Researcher: A leucine near the tip of a hairpin stands out on this target, a Streptomyces transcriptional regulator, and a nanobody gathers several side chains around it.

The target is MSTEGHALEVDDVVHQRTRLSILSLLNEVGSAEFTYVRDTLDLTDGNLGRHVEVLTGRGLVTCERRPALGGRTRMWVTITREGRAAFGAEIEALRRLVQRYDAPRG

The starting nanobody is QVQLQESGGGLVQPGGSLRLSCIASGRTSSLADMGWFRQVPGKERTFVSGIDGIDDSTYYVNSVKGRFTISRDRAKNTVYLQMNSLKPEDTAVYYCAAQGFTSEPTYWGQGTQVTVSS

Folding the sequences together gives this model.
Amino acid sequence: MSTEGHALEVDDVVHQRTRLSILSLLNEVGSAEFTYVRDTLDLTDGNLGRHVEVLTGRGLVTCERRPALGGRTRMWVTITREGRAAFGAEIEALRRLVQRYDAPRG
Amino acid sequence: QVQLQESGGGLVQPGGSLRLSCIASGRTSSLADMGWFRQVPGKERTFVSGIDGIDDSTYYVNSVKGRFTISRDRAKNTVYLQMNSLKPEDTAVYYCAAQGFTSEPTYWGQGTQVTVSS
């Protein structure tokens, strides 16, 4: 790197604990039903809904209703290509922070 | 991977009853919704009844409401369809279906024939 910065360069939308957890889960599975995400992360409908709205507004996830058994629809949340990239950038930023505290062999 | 196996079909007179069973095996912890569809030869499969994987809410097509009851035994990974007051128009192959929380496609059983005839 041309300069050695001490500021953690993360996207605040991605770095927020709940939204990071949402992106982590969706990065693994691609798409998941809304109540499955809610229960897996131990959230309320309202809390999950607010965070998904923020992520959707940044284009990191999309929401759609898909047919369930019996013609009902369920809300599904899908990570986008942009969402995977943003999550990857977060993980890389955190990796660089951890590396500062590794025991280097000078 | 999930396998579904139906049983309980047969021949019955109008007004009679049958109970269908569907046993799920394999990675059943990933299953959410389960239900029943039916198919008459030459036509597409149509929804009959479903049970919600989270809260066990039940759903029925209008033509079977009050006559059919879906239930689930989670310990046995089994879904039942109790069919009462059967009519000739209920004659079809009945398929068990399951859908996961994160997977596609829908899983289907092999089907069991129900025939309602005098």

Modeller: That is the target's L69, with its R72 and R74 nearby. Numbering runs sequentially along each chain, with no antibody scheme. Structures and effects on binding here are all computed, not measured.

Researcher: In CDR3, T102 rests on the target's V29 and Y36, and S103 grazes its W76. Would you keep T102V with S103G?

Modeller: Either way; predicted binding doesn't shift, so the parent stays. V102 adds the target's A32, and G103 forms a backbone hydrogen bond with its S31, to no evident benefit.

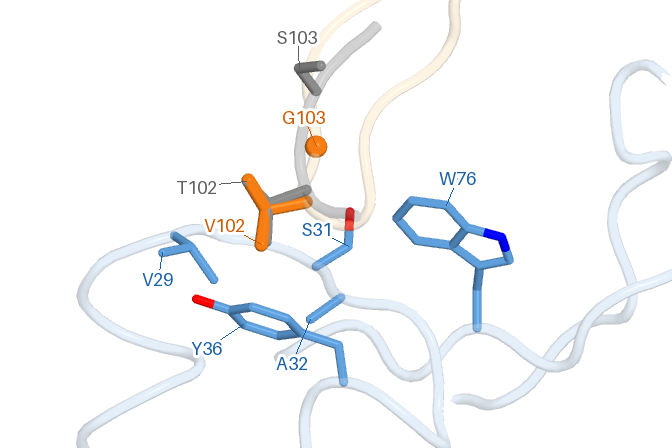
T102V and S103G near target V29, S31 and Y36, with old side chains gray, new ones orange and target residues blue. In every panel, a dashed line is a polar contact in that particular model; the text follows the consensus of the predictions, so the two can differ.

Researcher: CDR2's I54 lies against the target's T35. Might I54F bind more poorly?

Modeller: No; binding should be similar. The ring also reaches the target's Y36 and D39, but the mutation isn't carried forward.

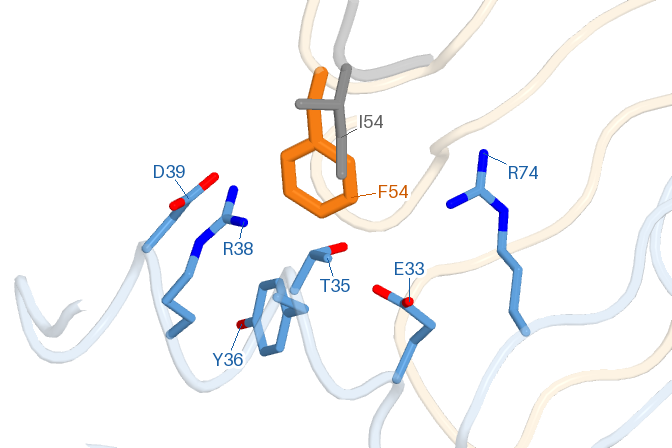
I54F beside target T35, Y36 and D39.

Researcher: CDR1's D33 touches the target's L69 and pairs with its R72 and R74; CDR3's E104 pairs with its R66. Does D33R with E104R compromise recognition?

Modeller: No, predicted recognition is unaffected, and the parent stands. R33 finds a salt bridge to the target's E33, perhaps offsetting the positive charges now facing its R74 and R66.

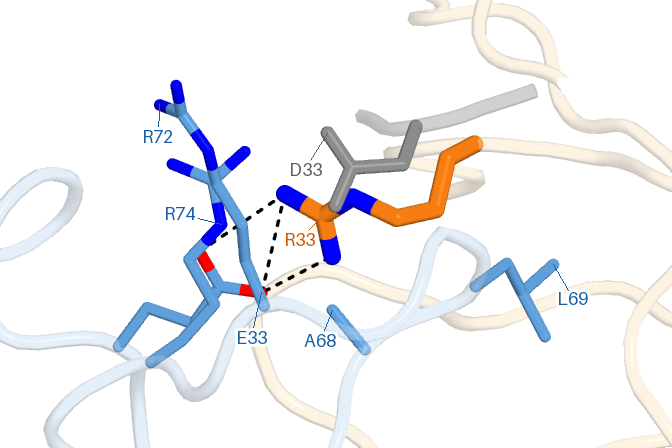
D33R among target E33, L69, R72 and R74.

Researcher: S103 only brushes the target's W76. Keep S103N or drop it?

Modeller: Keep it; predicted binding improves, making this the parent. N103 lies against the target's S31 and bonds to it backbone to backbone. The glycine design had that bond too, so the added packing, here and at neighbouring residues, may matter more.

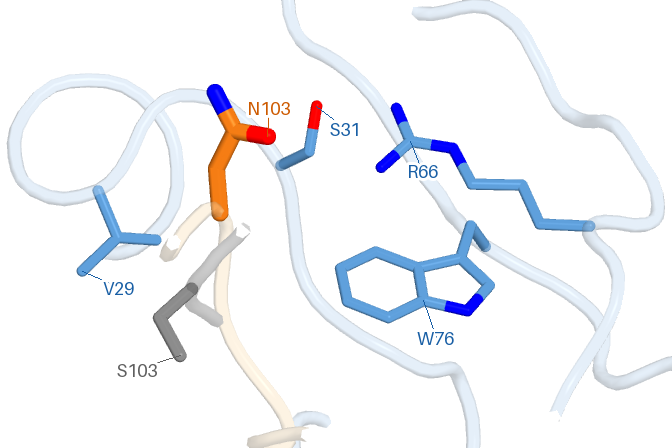
S103N near target S31, R66 and W76.

Researcher: I54 now touches the target's T35 and R74. Might I54F weaken binding here?

Modeller: No; it should be similar, so isoleucine stays. The ring covers the target's E33, T35 and Y36 but leaves R74, apparently an even trade.

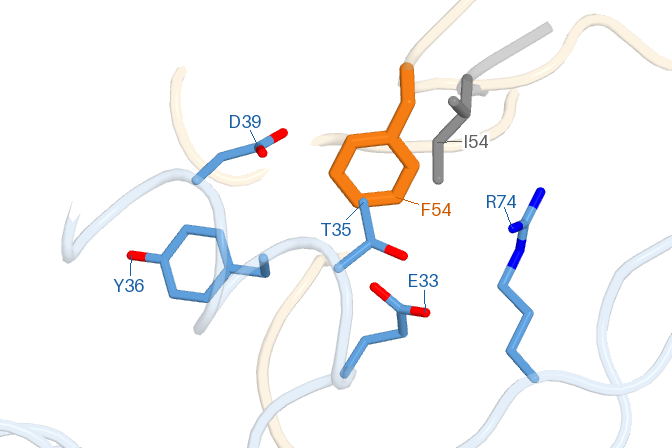
I54F near target E33, T35, Y36 and R74.

Researcher: Neither the nanobody's A32 nor its E104 has a steady partner in this parent. Does A32F with E104P compromise recognition?

Modeller: Yes, predicted recognition suffers, and we discard the pair. No reliable pose emerges. Proline might constrain CDR3 awkwardly, but this design can't separate the mutations.

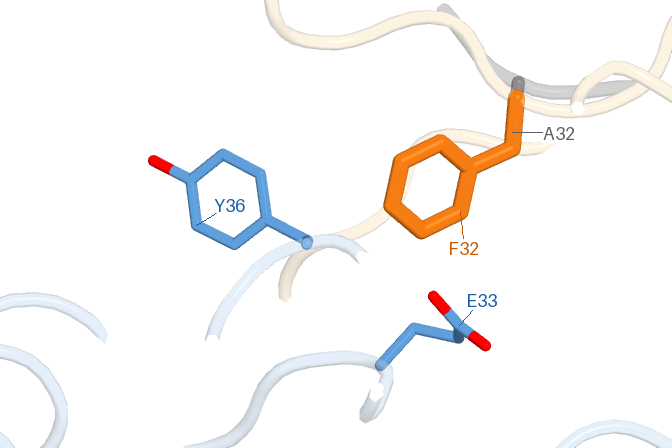
A32F with target E33 and Y36.

Researcher: Would you keep I54T, shrinking the side chain that meets the target's T35 and R74?

Modeller: Either way; predicted binding holds, and the parent remains. Threonine only skims T35, suggesting isoleucine's contacts contribute little.

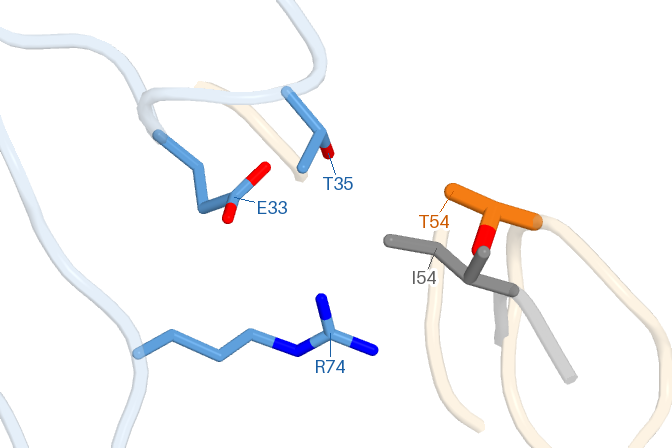
I54T near target E33, T35 and R74.

Researcher: CDR3's G100 hardly reaches the target's W76. Might G100S bind more poorly?

Modeller: No; similar binding is expected, and glycine stays. Serine is just as peripheral. The nanobody's N103 gains a hydrogen bond to target R66, while its Y59 loses one to R72.

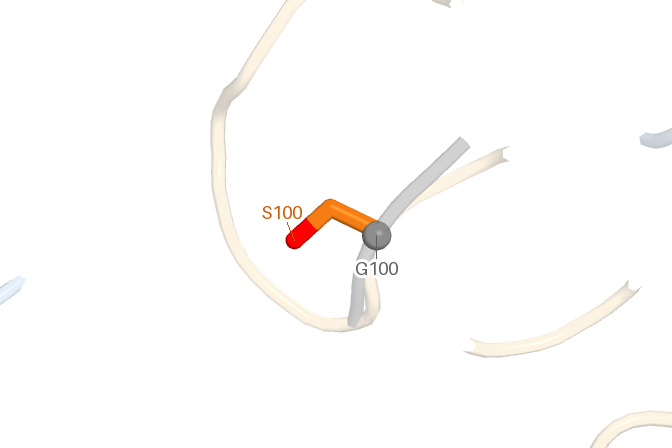
G100S, with no target residue close enough to draw.

Researcher: I54 sits on the target's T35 and R74, while E104 has no lasting contact. Does I54F with E104P compromise recognition?

Modeller: Yes, in the prediction, so we drop it. The pose is uncertain. I54F alone was neutral on this parent, which points to the proline, probably through its restricted backbone.

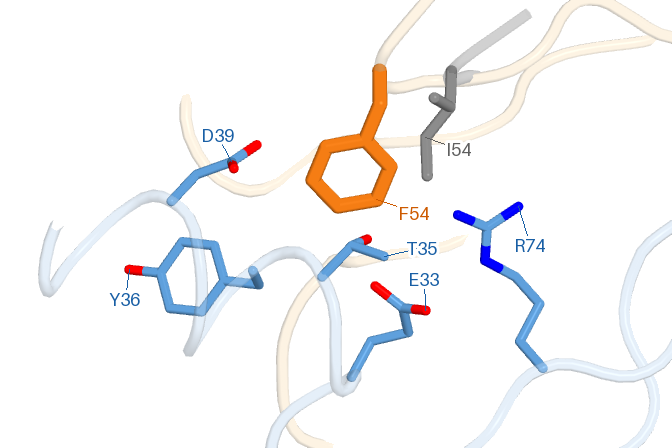
I54F with target E33, T35, Y36 and R74.

Researcher: A97, at the base of CDR3, grazes the target's L69. Keep A97V or drop it?

Modeller: Either way; computed binding doesn't move, so we retain alanine. Valine and the nanobody's F47 and Y59 close on L69, but its F37 lets go, seemingly just redistributing the packing.

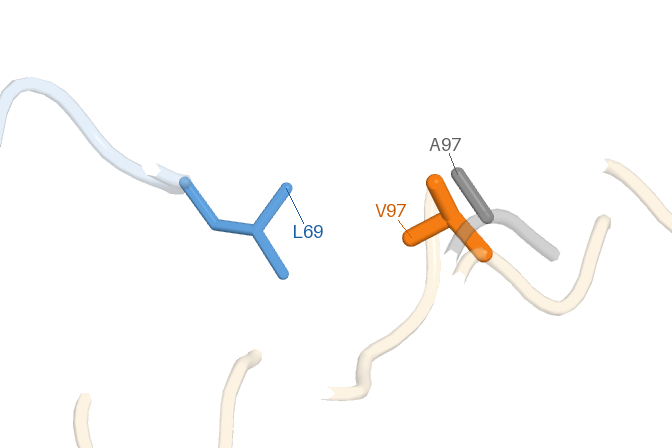
A97V beside target L69.

Researcher: CDR1's A32 and CDR3's T106 both lack steady contacts. Might A32F with T106I bind more poorly?

Modeller: No; it should bind better, and becomes the parent. I106 meets the target's L69, plausibly helping bury that greasy side chain. F32 has no steady partner, though it could shape the loops, so credit stays with the pair.

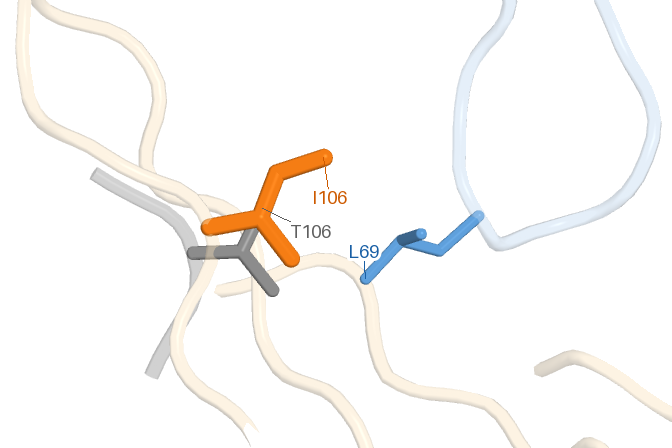
T106I beside target L69.

Researcher: CDR2's D52 forms salt bridges with the target's R72 and R74. Does D52F compromise recognition?

Modeller: Yes, predicted recognition falls sharply, with no dependable pose, so aspartate stays. Those arginines probably need a compact negative partner, and phenylalanine brings bulk without charge.

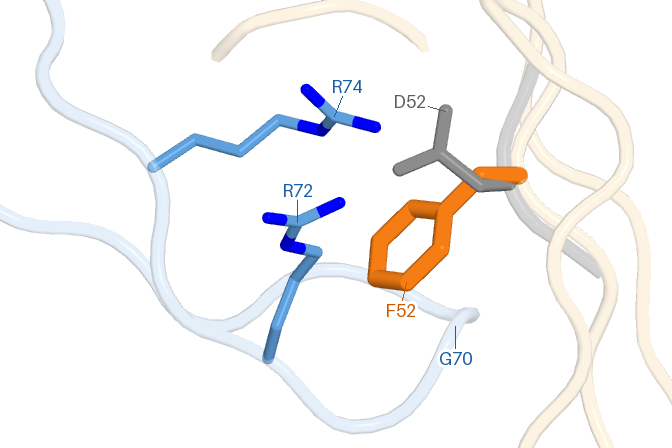
D52F, laid onto the earlier design's pose, near target G70, R72 and R74.

Researcher: CDR2's G53 just brushes the target's R74, and A97 now packs against its L69. Would you keep G53R with A97V?

Modeller: Drop it; predicted binding suffers badly. Yet R53 pairs with the target's E33, hydrogen-bonds to T35 and touches Y36, while V97 still meets L69. These contacts don't explain the loss. A97V was neutral earlier, so the loop may need glycine's flexibility, but that is untested alone.

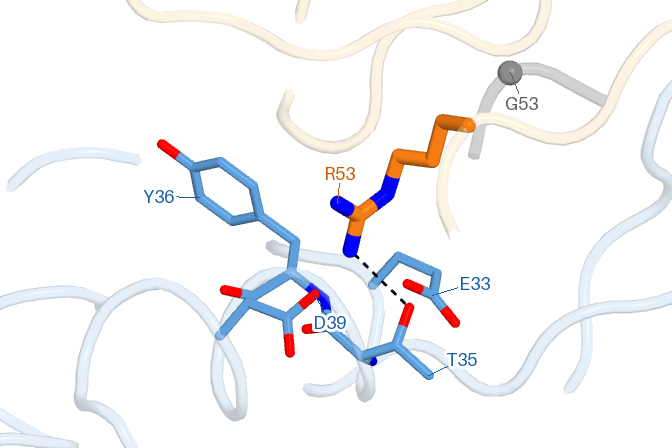
G53R near target E33, T35 and Y36.

Researcher: In this parent, I54 makes only glancing contact with the target's T35 and R74. Might I54F bind more poorly?

Modeller: No; it should bind far better, and is the new parent. The ring spans the target's E33, T35, Y36 and R74 together. When neutral, it missed R74, so A32F and T106I may have set up a better fit.

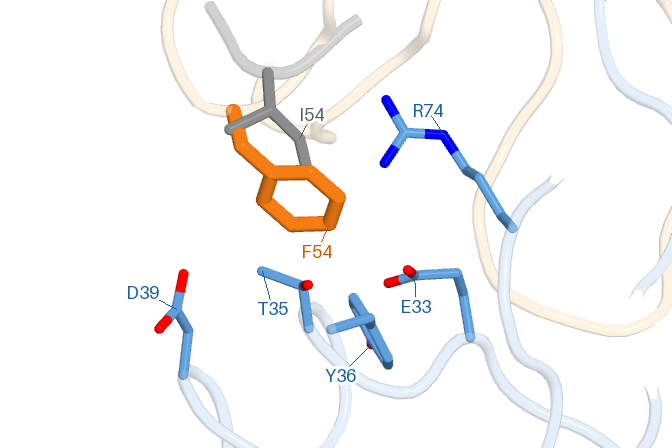
I54F among target E33, T35, Y36 and R74.

Researcher: CDR2's Y59 leans on the target's R72, and T102 on its V29 and Y36. Does Y59E with T102F compromise recognition?

Modeller: Yes, severely in the prediction, and we reject it. No trustworthy pose remains. Glutamate removes a ring from the arginine, and phenylalanine may crowd a spot that accepted valine; either could be responsible.

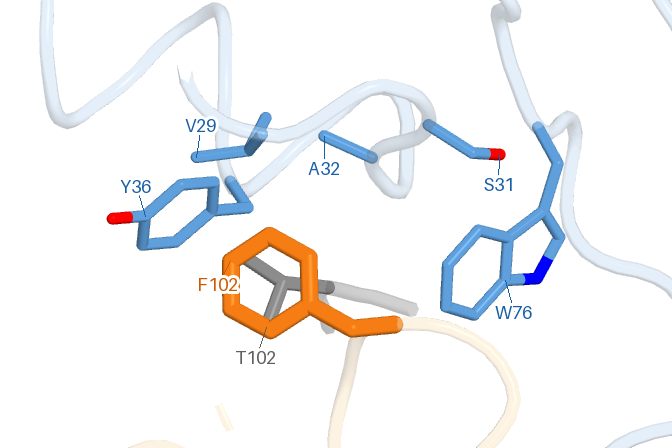
T102F near target V29, A32 and Y36.

Researcher: CDR3's E104 and P105 hold no steady contacts. Keep E104T with P105T, or drop it?

Modeller: Keep it; predicted binding improves, giving a new parent. T104 settles against the target's W76, although T105 has no steady partner and N103 loses its backbone bond to target S31. Packing on tryptophan or a freer backbone could explain the gain.

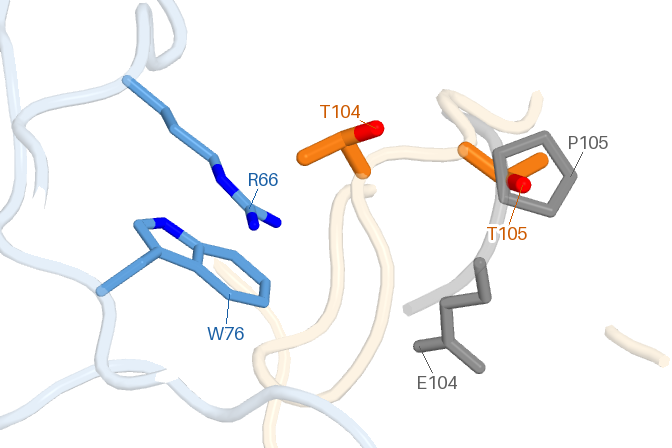
E104T and P105T near target R66 and W76, with the old binder laid onto the new pose.

Researcher: D33 pairs with the target's R74. CDR3's F101 touches its E33, Y36 and R74, with a backbone bond to E33. Might D33W with F101H bind more poorly?

Modeller: Yes, much poorer binding is expected, so the parent stays. No pose is convincing. Since D33R was tolerated in an earlier pair, lost charge alone seems insufficient; tryptophan's bulk or histidine's polarity may be responsible.

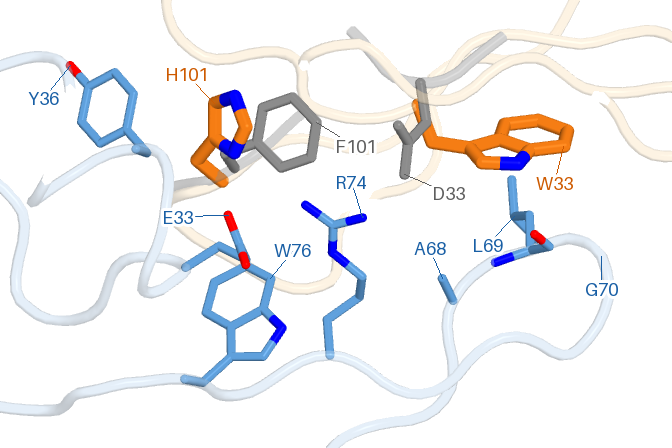
F101H and D33W near target E33, Y36, L69 and R74.

Researcher: Which design is best overall?

Modeller: The one carrying A32F, I54F, S103N, E104T, P105T and T106I. Its modelled interface is confident, and its predicted binding far exceeds the start's.

Its sequence is QVQLQESGGGLVQPGGSLRLSCIASGRTSSLFDMGWFRQVPGKERTFVSGIDGFDDSTYYVNSVKGRFTISRDRAKNTVYLQMNSLKPEDTAVYYCAAQGFTNTTIYWGQGTQVTVSS

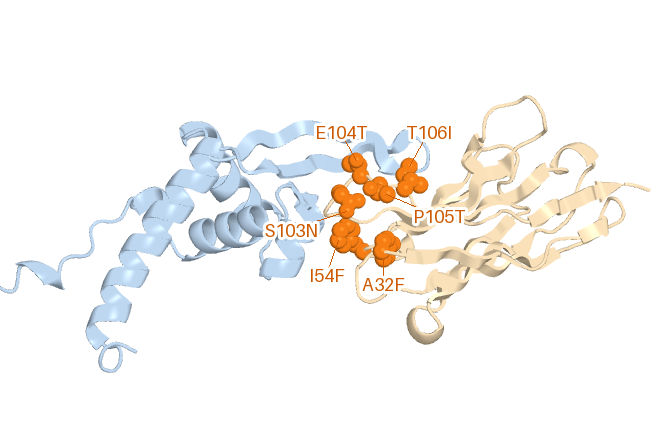
The final complex, with the target pale blue, the binder pale orange and side chains changed from the start as orange spheres.

Researcher: What does this target want from a binder?

Modeller: The predictions favor enclosing its L69 with the nanobody's F37, Q99 and hydrophobic I106. Its R72 and R74 suit an acidic D52, supported by D33 and the Y59 ring. The surface formed by its E33, Y36 and R74 suits aromatic rings at binder positions 54 and 101, though F54 pays off only alongside F32 and I106. Asparagine is favored at 103, and modest side chains fit at 102 and 104, against the target's V29 and W76.

Avoid trading D52 for a bulky neutral residue, and avoid proline at 104. Treat G53R, Y59E, T102F, D33W and F101H cautiously, since each appears only in a pair predicted to bind much worse.